# Fitting a nanobody to a DUF1311 protein from Sphingomonas

How can a few nanobody loops cover a surface where oily and polar groups lie side by side? That was the problem posed by this site on a DUF1311 domain-containing protein from Sphingomonas, spread over helix, strand and loop. Burying hydrophobic side chains pays, but burying their polar neighbors without a partner costs energy.

The target sequence was: MMRQKLALIFCGSMLLHSPTLAQAVPEGMQKEASGASDICGVVGQNALAIREKLRADPTIDEEPSGSSRFETYFSKVETIQWTVTTKADAAYPAVTCVHLFESGGGTDMNRQMRCDASQNACDSLFLEFQAHDEQIKRQLRGG

The starting nanobody was: QVQLQESGGGLVQPGGSLRLSCAASGTIFGSLIMGWYRQAPGKERELVASIILDVVTIYAESVEGRFTISRDNVKNTLYLQMNSLKPEDTAMYYCRDDFSESWGQGTQVTVSS

Predicted structure:
């Protein structure tokens, strides 16, 4: 049995009413003005700074990717995957992570994202990973 | 588009082993869930094993402890190691990328006493 953190995945249709304020943007997809972001425990001033910390951390392994759009990093101990966009992706630079953890007798997941690209590219990237997350949630619930 | 090609099936005696491979080509964007399914004659296709985030594995009860799913992201290949094979494991085996909803063409596994 998996418990989902209250996913903060909002029903987006009503939220398009005020896009410039972005109050309904899912919590993990908030635009970062100029401050540092904490992406699954890796803190940096922007997505590229976080990428460099991922590469420098000896407890985090880079997993080769079959995609020109992404680099993938992984911690087995923490059960966290980070995905970093390359210049081949419209949402460059960005970093997102997904964390699987035990909660309430099951496995839960949480995603965070820092995206330093245009709003449209960042929104598209977020929706792409949201779709992946829904598939993961279905598998964790048994199907 | 994603193209999947299974291989490694064949005829094996009970108790034997096989290793299935699924080579993926095309763009596999952020594919976090891949899996193996099987279909015996006259039956519906069923999940055999899934791998999520290269860490979380899920197995059908009938194969747990005997089958191992793994993924090589460098070769863009999904594997299924099948040990202690039984006649009821006889089926066409398919790999799937859940995000793109792509299926391979299948590879036949026959376990004959």
């Amino acid at each position: 049995m998996m418990r989902q953190k209250l996913a903060l995945i909002f029903c987006g249709s009503m939220l398009l009413h005020s896009p410039t304020l972005a109050q309904a943007v899912p919590e993990g997809m908030q635009k970062e003005a100029s401050g540092a972001s904490d992406i699954c425990g890796v803190v940096g001033q922007n997505a590229l700074a976080i990428r460099e910390k991922l590469r420098a951390d000896p407890t985090i392994d880079e997993e080769p990717s079959g995609s020109s759009r992404f680099e993938t990093y992984f911690s087995k101990v923490e059960t966290i995957q980070w995905t970093v966009t390359t210049k081949a992706d419209a949402a460059y630079p960005a970093v997102t992570c997904v964390h699987l953890f035990e909660s309430g007798g099951g496995t839960d997941m949480n995603r965070q994202m820092r995206c330093d690209a245009s709003q449209n590219a960042c929104d598209s990237l977020f929706l792409e990973f949201q779709a992946h997350d829904e598939q993961i949630k279905r598998q964790l619930r048994g199907g | 588009q994603v193209q999947l090609q299974e291989s490694g099936g064949g005829l094996v005696q009970p108790g034997g082993s096989l290793r299935l491979s699924c080579a993926a080509s095309g763009t596999i964007f952020g594919s976090l869930i891949m899996g193996w399914y099987r279909q015996a004659p006259g039956k519906e296709r069923e999940l055999v094993a899934s791998i999520i985030l290269d860490v979380v594995t899920i197995y059908a009860e009938s194969v747990e402890g005997r089958f191992t799913i793994s993924r090589d992201n460098v070769k863009n290949t999904l594997y299924l190691q099948m040990n202690s094979l039984k006649p009821e494991d006889t089926a066409m085996y398919y790999c799937r990328d859940d995000f793109s909803e792509s299926w391979g063409q299948g590879t036949q596994v026959t376990v004959s006493s």

All the structures and binding outcomes here came from computation, and none was measured. Numbering runs sequentially along each chain, without an antibody scheme. Every mutation was made in the binder, on the best design so far.

## Y59R and F99W

We began with two mutations, Y59R in CDR2 and F99W in CDR3. The starting design had no reliable pose, so neither old residue had contacts we could assign. Once both were in the sequence, predicted affinity was higher, and we kept them.

W99 lay against the target's helical residues E128, F129 and H132, while R59 found no consistent partner. That suggested the broad indole ring as an anchor, although the paired change could not establish which mutation helped.

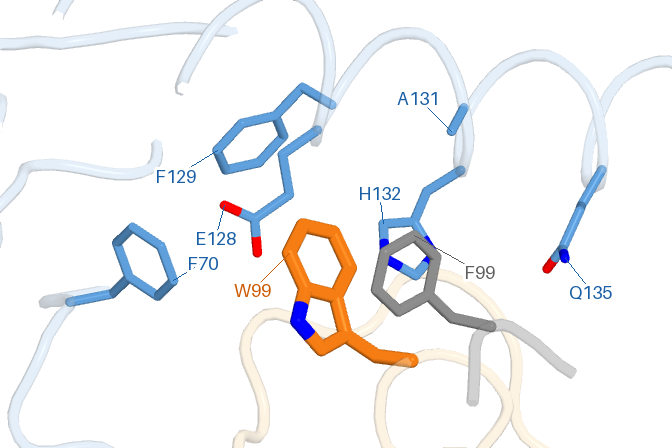
F99W is shown near the target's E128, F129 and H132, with the old side chain gray, the new one orange and target residues blue. The close-ups each come from a single predicted structure, whose polar contacts are dashed; only those that persist from model to model count as bonds in the text.

## W99S

Next, that tryptophan, resting on the target's E128, F129 and H132, became serine. For predicted binding, W99S was severely detrimental. The binder no longer had a dependable pose, probably because a small hydroxyl side chain could not replace the surface buried by two fused rings.

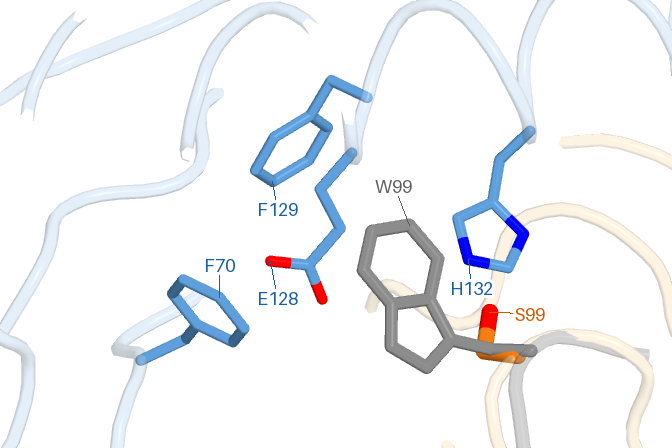
W99S is shown with the target's F70, E128, F129 and H132.

## W99Y

What about another aromatic residue against the same three helix residues? W99Y left the binder's modelled hold looser than in the best design so far. Again, no convincing pose emerged. Aromatic character alone seemed insufficient, pointing to the size and shape of the indole, and W99 stayed.

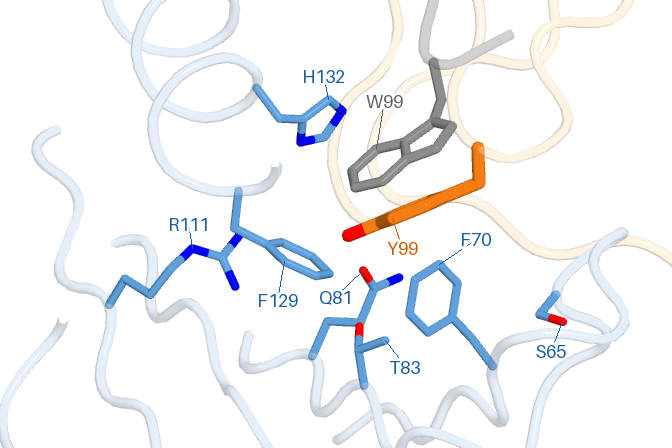
W99Y is shown with the target's F70, F129 and H132.

## I33L

In CDR1, I33 touched the target's I136 and Q139, farther along the helix. The I33L variant was predicted to be a stronger binder, and it became the best design so far.

Leucine kept both partners. Elsewhere, the binder's I52 and I58 reached the target's L100 and L140, respectively. The binder's D54 also left an unfavorable position near the target's E63 and formed a salt bridge with its K76. Moving the side chain's branch one carbon outward may have let CDR2 settle more comfortably.

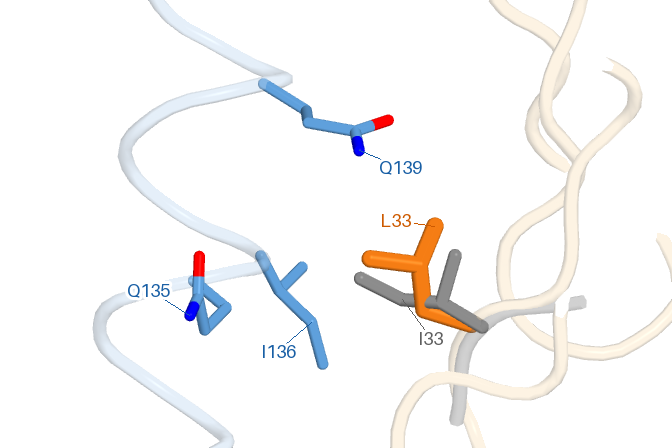
I33L is shown with the target's Q135, I136 and Q139.

## I28N

I28, also in CDR1, only grazed the target's loop at P64, S65 and G66. I28N was roughly binding-neutral in the prediction, and we retained isoleucine. Asparagine rested against the target's S65, but this position probably buried too little surface for the swap to matter.

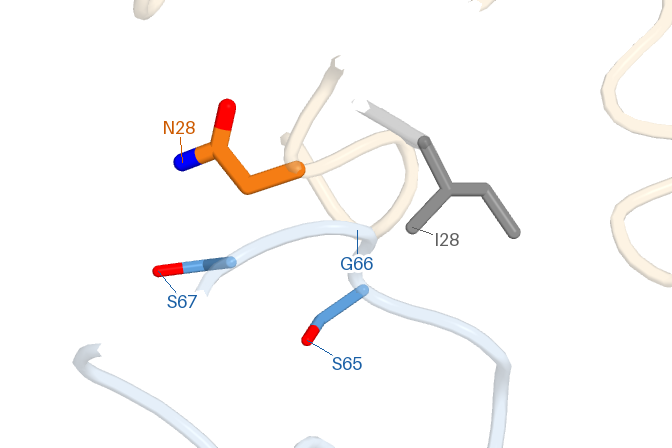
I28N is shown with the target's S65, G66 and S67.

## S50H

The binder's S50, in CDR2, formed a hydrogen bond with the target's Q139. With S50H in the sequence, computed affinity was lower, so serine stayed.

Histidine touched Q139 without that bond. The binder's I52 lost the target's I136, and its I58 lost Q139 and L140. The larger ring seemed to hold neighboring side chains away from the helix.

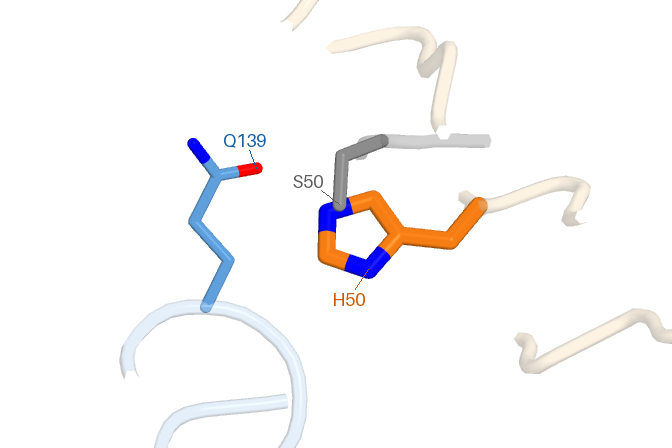
S50H is shown with the target's Q139.

## S31H

Back in CDR1, S31 had no stable contact with the target. For predicted binding, S31H was beneficial, and we carried it forward.

Histidine formed a hydrogen bond with the target's E63 and lay against both E63 and F74. The binder's L33 and L47 gained helix contacts, although its D54 salt bridge disappeared. A longer polar side chain apparently reached an acid and an aromatic ring that serine could not.

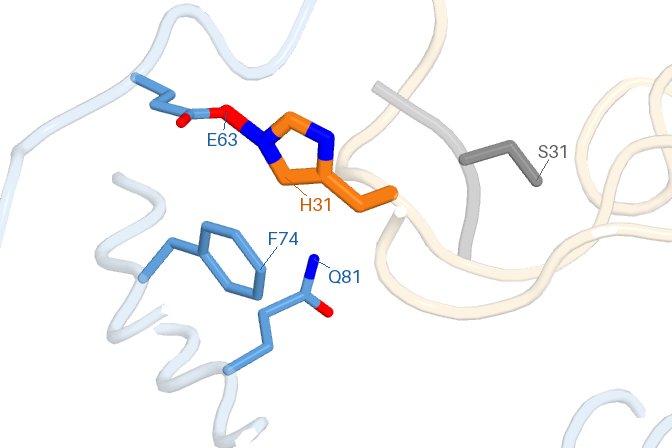
S31H is shown with the target's E63, F74 and Q81.

## F29A

The binder's F29, in CDR1, nestled against the target's S65, F70 and F129. F29A loosened the predicted hold, and we kept phenylalanine.

Alanine merely brushed the target's E63 and P64, and the binder's D54 again approached the like charge of E63. Removing the ring probably emptied an aromatic cluster that joined the target's strand and helix.

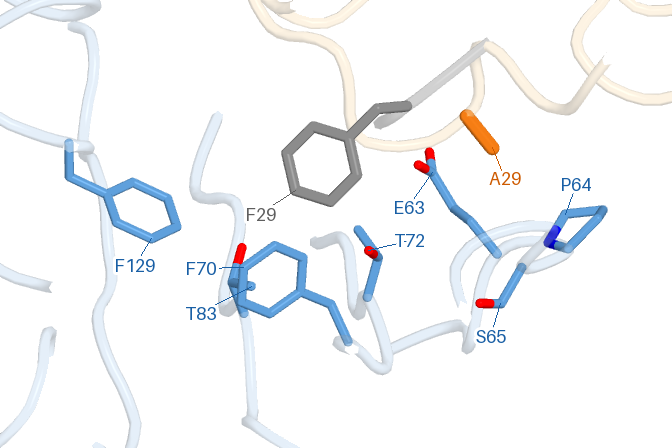
F29A is shown with the target's S65, F70 and F129.

## G30Y and L53G

This variant combined G30Y in CDR1 with L53G in CDR2. G30 lightly touched the target's P64, S65, T72 and Q81, while L53 covered its F74, T79, Q81 and L100. The pair was predicted to make a much weaker binder and was dropped.

No reliable pose remained. Tyrosine may have crowded a tight spot, or glycine may have removed useful packing, and we could not separate the two.

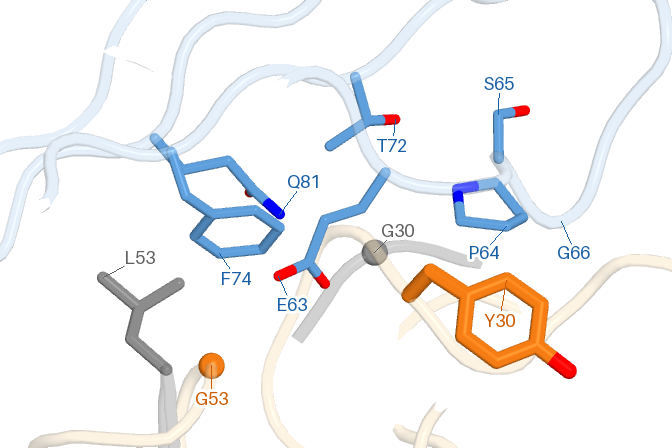
G30Y and L53G are shown with the target's P64, S65, T72, F74 and Q81.

## I52W

I52, in CDR2, sat among the target's L100, I136 and L140. I52W was a large loss for predicted binding, and isoleucine stayed. The model could no longer place the binder with confidence. This hydrophobic patch probably had room for a compact aliphatic group but not for a rigid indole.

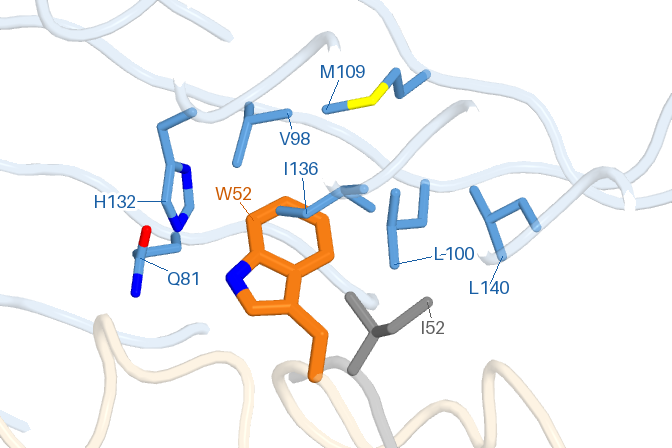
I52W is shown with the target's L100, I136 and L140.

## L53F

Here the binder's L53, lying across the target's F74, T79, Q81 and L100, became phenylalanine. Once L53F was in place, expected affinity was lower, so we kept leucine.

The ring touched the same four residues, leaving no obvious local explanation. Farther away, some contacts appeared, while the binder's L33 and L47 lost the target's Q135 and Q139, respectively. The extra bulk may have nudged the binder away from the helix.

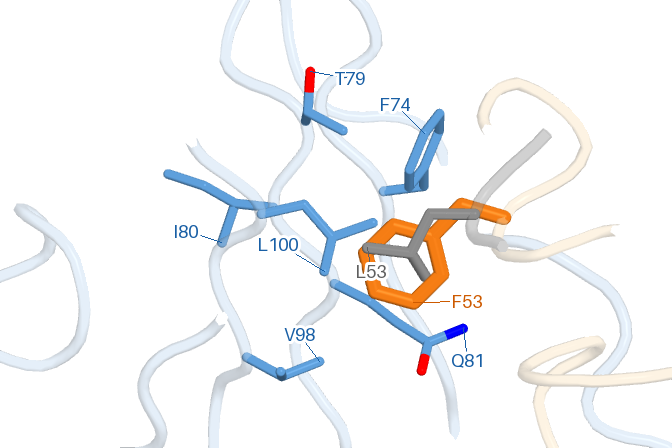
L53F is shown with the target's F74, T79, Q81 and L100.

## I58K

I58, in CDR2, leaned on the target's Q139 and L140. For modelled binding, I58K was strongly detrimental, and it was set aside.

Lysine retained only Q139, the pose shifted, and the binder's framework residue Y37 lost its hydrogen bond to that glutamine. A flexible, charged side chain was probably a poor cover for the target's leucine.

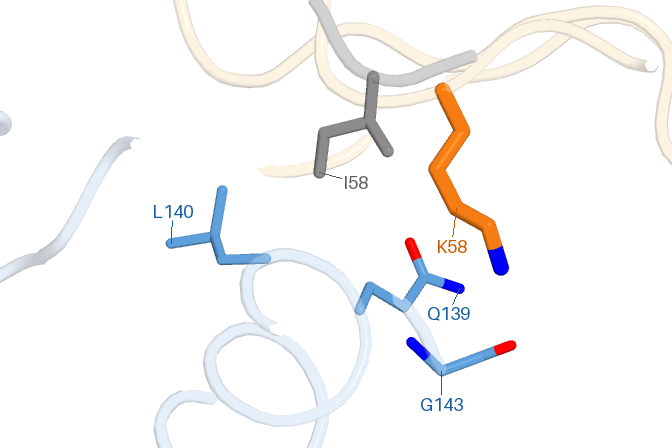
I58K is shown with the target's Q139, L140 and G143.

## S50T

We returned to the binder's S50 and its hydrogen bond with the target's Q139, this time adding just a methyl group. S50T left the predicted hold far looser, and serine stayed.

Threonine hardly reached Q139, and the binder's L33, L47 and V56 each lost a contact. Having a hydroxyl was not enough. As with histidine, anything bulkier than serine seemed to upset the fit.

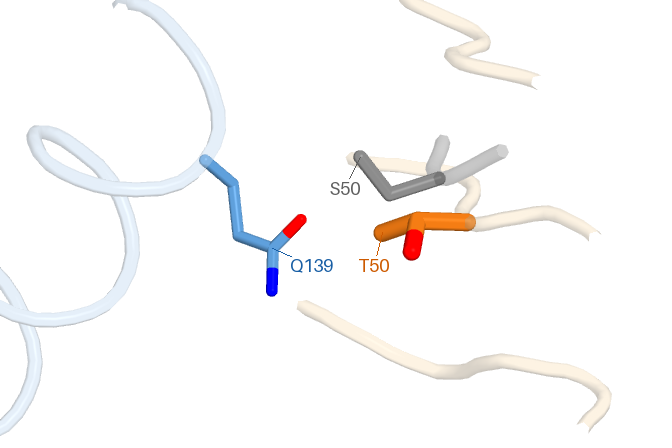
S50T is shown with the target's Q139.

## H31R

The binder's H31 hydrogen-bonded to the target's E63 and touched F74. The H31R variant was a stronger binder in the prediction and became the best design so far.

Arginine formed a salt bridge with E63 while still lying against F74. The binder's F29 gained the target's T72 and T83, although its L53 lost F74 and L100. A full positive charge probably complemented the acid better than a mostly neutral histidine did.

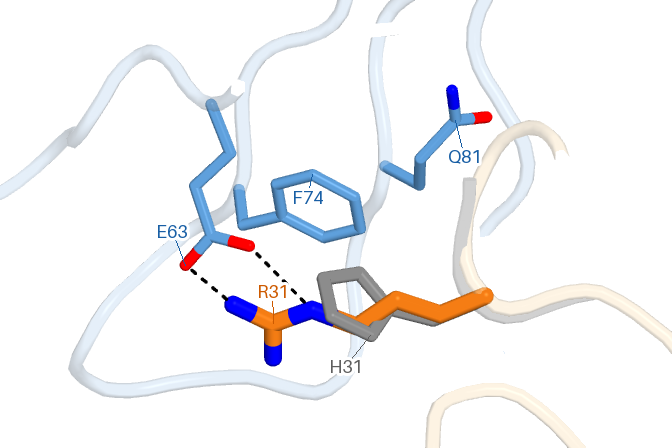
H31R is shown with the target's E63, F74 and Q81.

## V55P

V55, in CDR2, only skimmed the target's T79. V55P was a major loss for computed binding, and we retained valine.

Proline skimmed T79 too, so the direct contact explained little. However, the binder's T27 and F29 lost the target's S65, and its Y37 lost the bond to Q139. Proline's constrained backbone may have reshaped CDR2 and disturbed distant contacts.

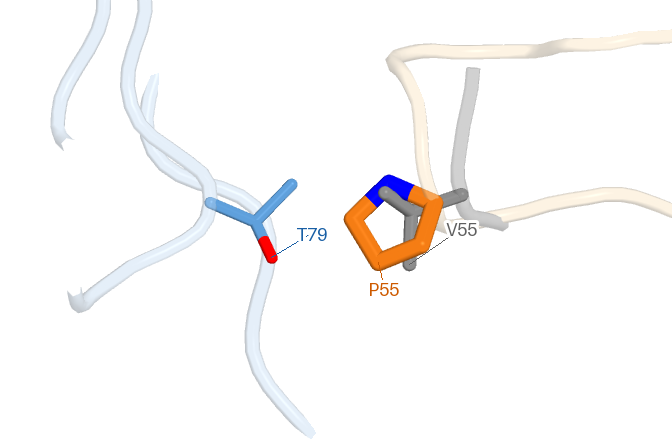
V55P is shown with the target's T79.

## T27V and L33I

Two CDR1 mutations came together here, T27V and L33I. T27 touched the target's S65 and G66, and L33 touched its Q135, I136 and Q139. With both in the sequence, predicted affinity was much lower, and neither was kept.

V27 retained only G66. I33 kept all three partners, but the binder's Y37 and L47 lost Q139. The earlier advantage of leucine over isoleucine made position 33 a suspect, though T27V could also have contributed.

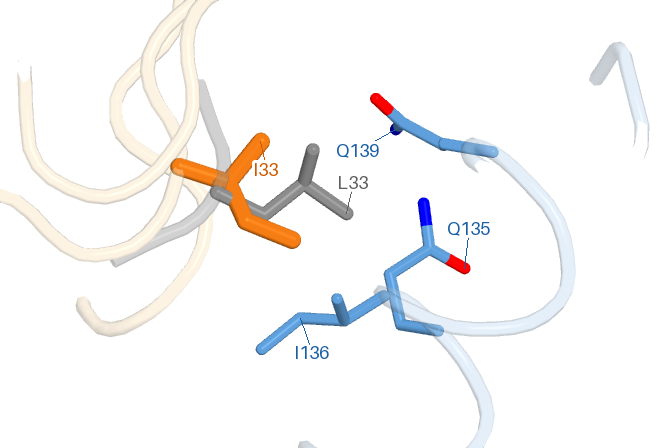
L33I is shown with the target's Q135, I136 and Q139.

## T27D and L53F

We then paired T27D with L53F. The binder's T27 rested on the target's S65 and G66, and L53 now touched just T79 and Q81. For predicted binding, the combination was detrimental, and it was not carried forward.

D27 hydrogen-bonded to the backbone of the target's S67 and S68, and F53 added F74, V98 and L100. Yet the binder's F29, L47 and V56 each lost a partner, so the new contacts may have come at the expense of the existing fit. L53F had already fared poorly alone, and the effect of T27D remained unresolved.

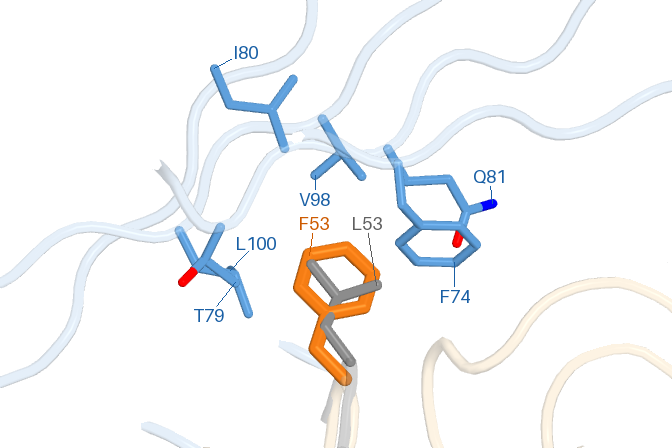
L53F is shown with the target's F74, T79, Q81, V98 and L100.

## L53H and W99S

This variant joined L53H to W99S. L53 lay on the target's T79 and Q81, and W99 on its E128, F129 and H132. Together, the mutations left the modelled hold far looser, and both were discarded.

No trustworthy pose was found. W99S alone had done the same earlier, so this told us little about histidine at position 53.

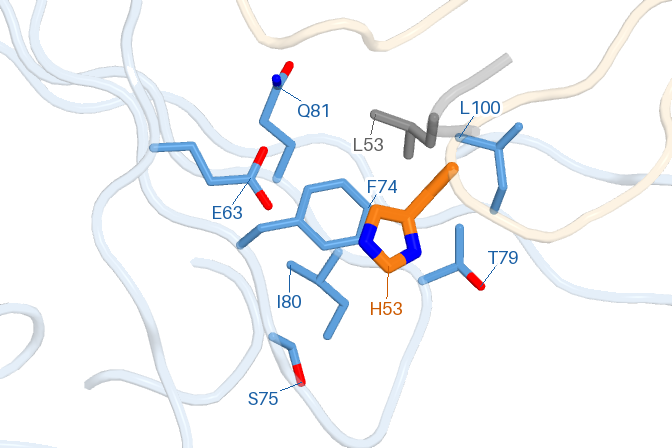
L53H is shown with the target's F74, T79, Q81 and L100.

## What this target wants from a binder

The best design overall carried S31R, I33L, Y59R and F99W. It was predicted to bind far better than the start, with a confidently modelled interface.

Its sequence was: QVQLQESGGGLVQPGGSLRLSCAASGTIFGRLLMGWYRQAPGKERELVASIILDVVTIRAESVEGRFTISRDNVKNTLYLQMNSLKPEDTAMYYCRDDWSESWGQGTQVTVSS

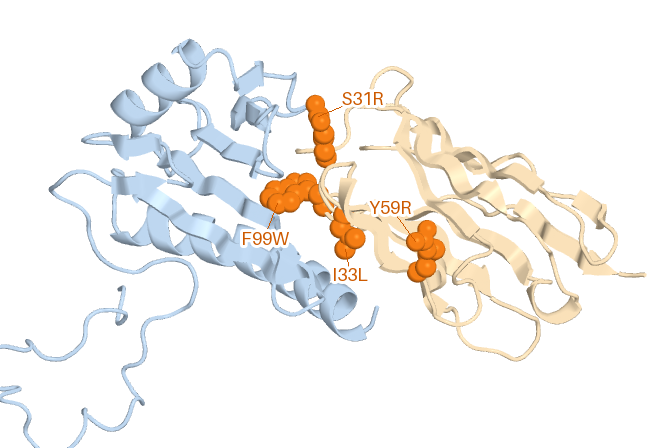
The whole final complex is shown with the target pale blue, the binder pale orange and the side chains that differ from the start as orange spheres.

The predictions favored two aromatic anchors on the binder, W99 against the target's E128, F129 and H132, and F29 against its F70 and F129. They favored arginine at binder position 31, pairing with the target's E63 beside F74. Aliphatic side chains suited binder positions 33, 52, 53 and 58, with leucine preferred at 33 and 53, covering the target's I136, L100, L140 and the strand surface near Q81. The target's Q139 was met by hydrogen bonds from the binder's Y37 and a small serine at position 50.

The predictions argued against shrinking either aromatic anchor, adding bulk at binder positions 50, 52 or 53, and placing lysine at 58 or proline at 55. They favored hydrophobic groups sized to their spaces, with polar partners for the target's E63 and Q139.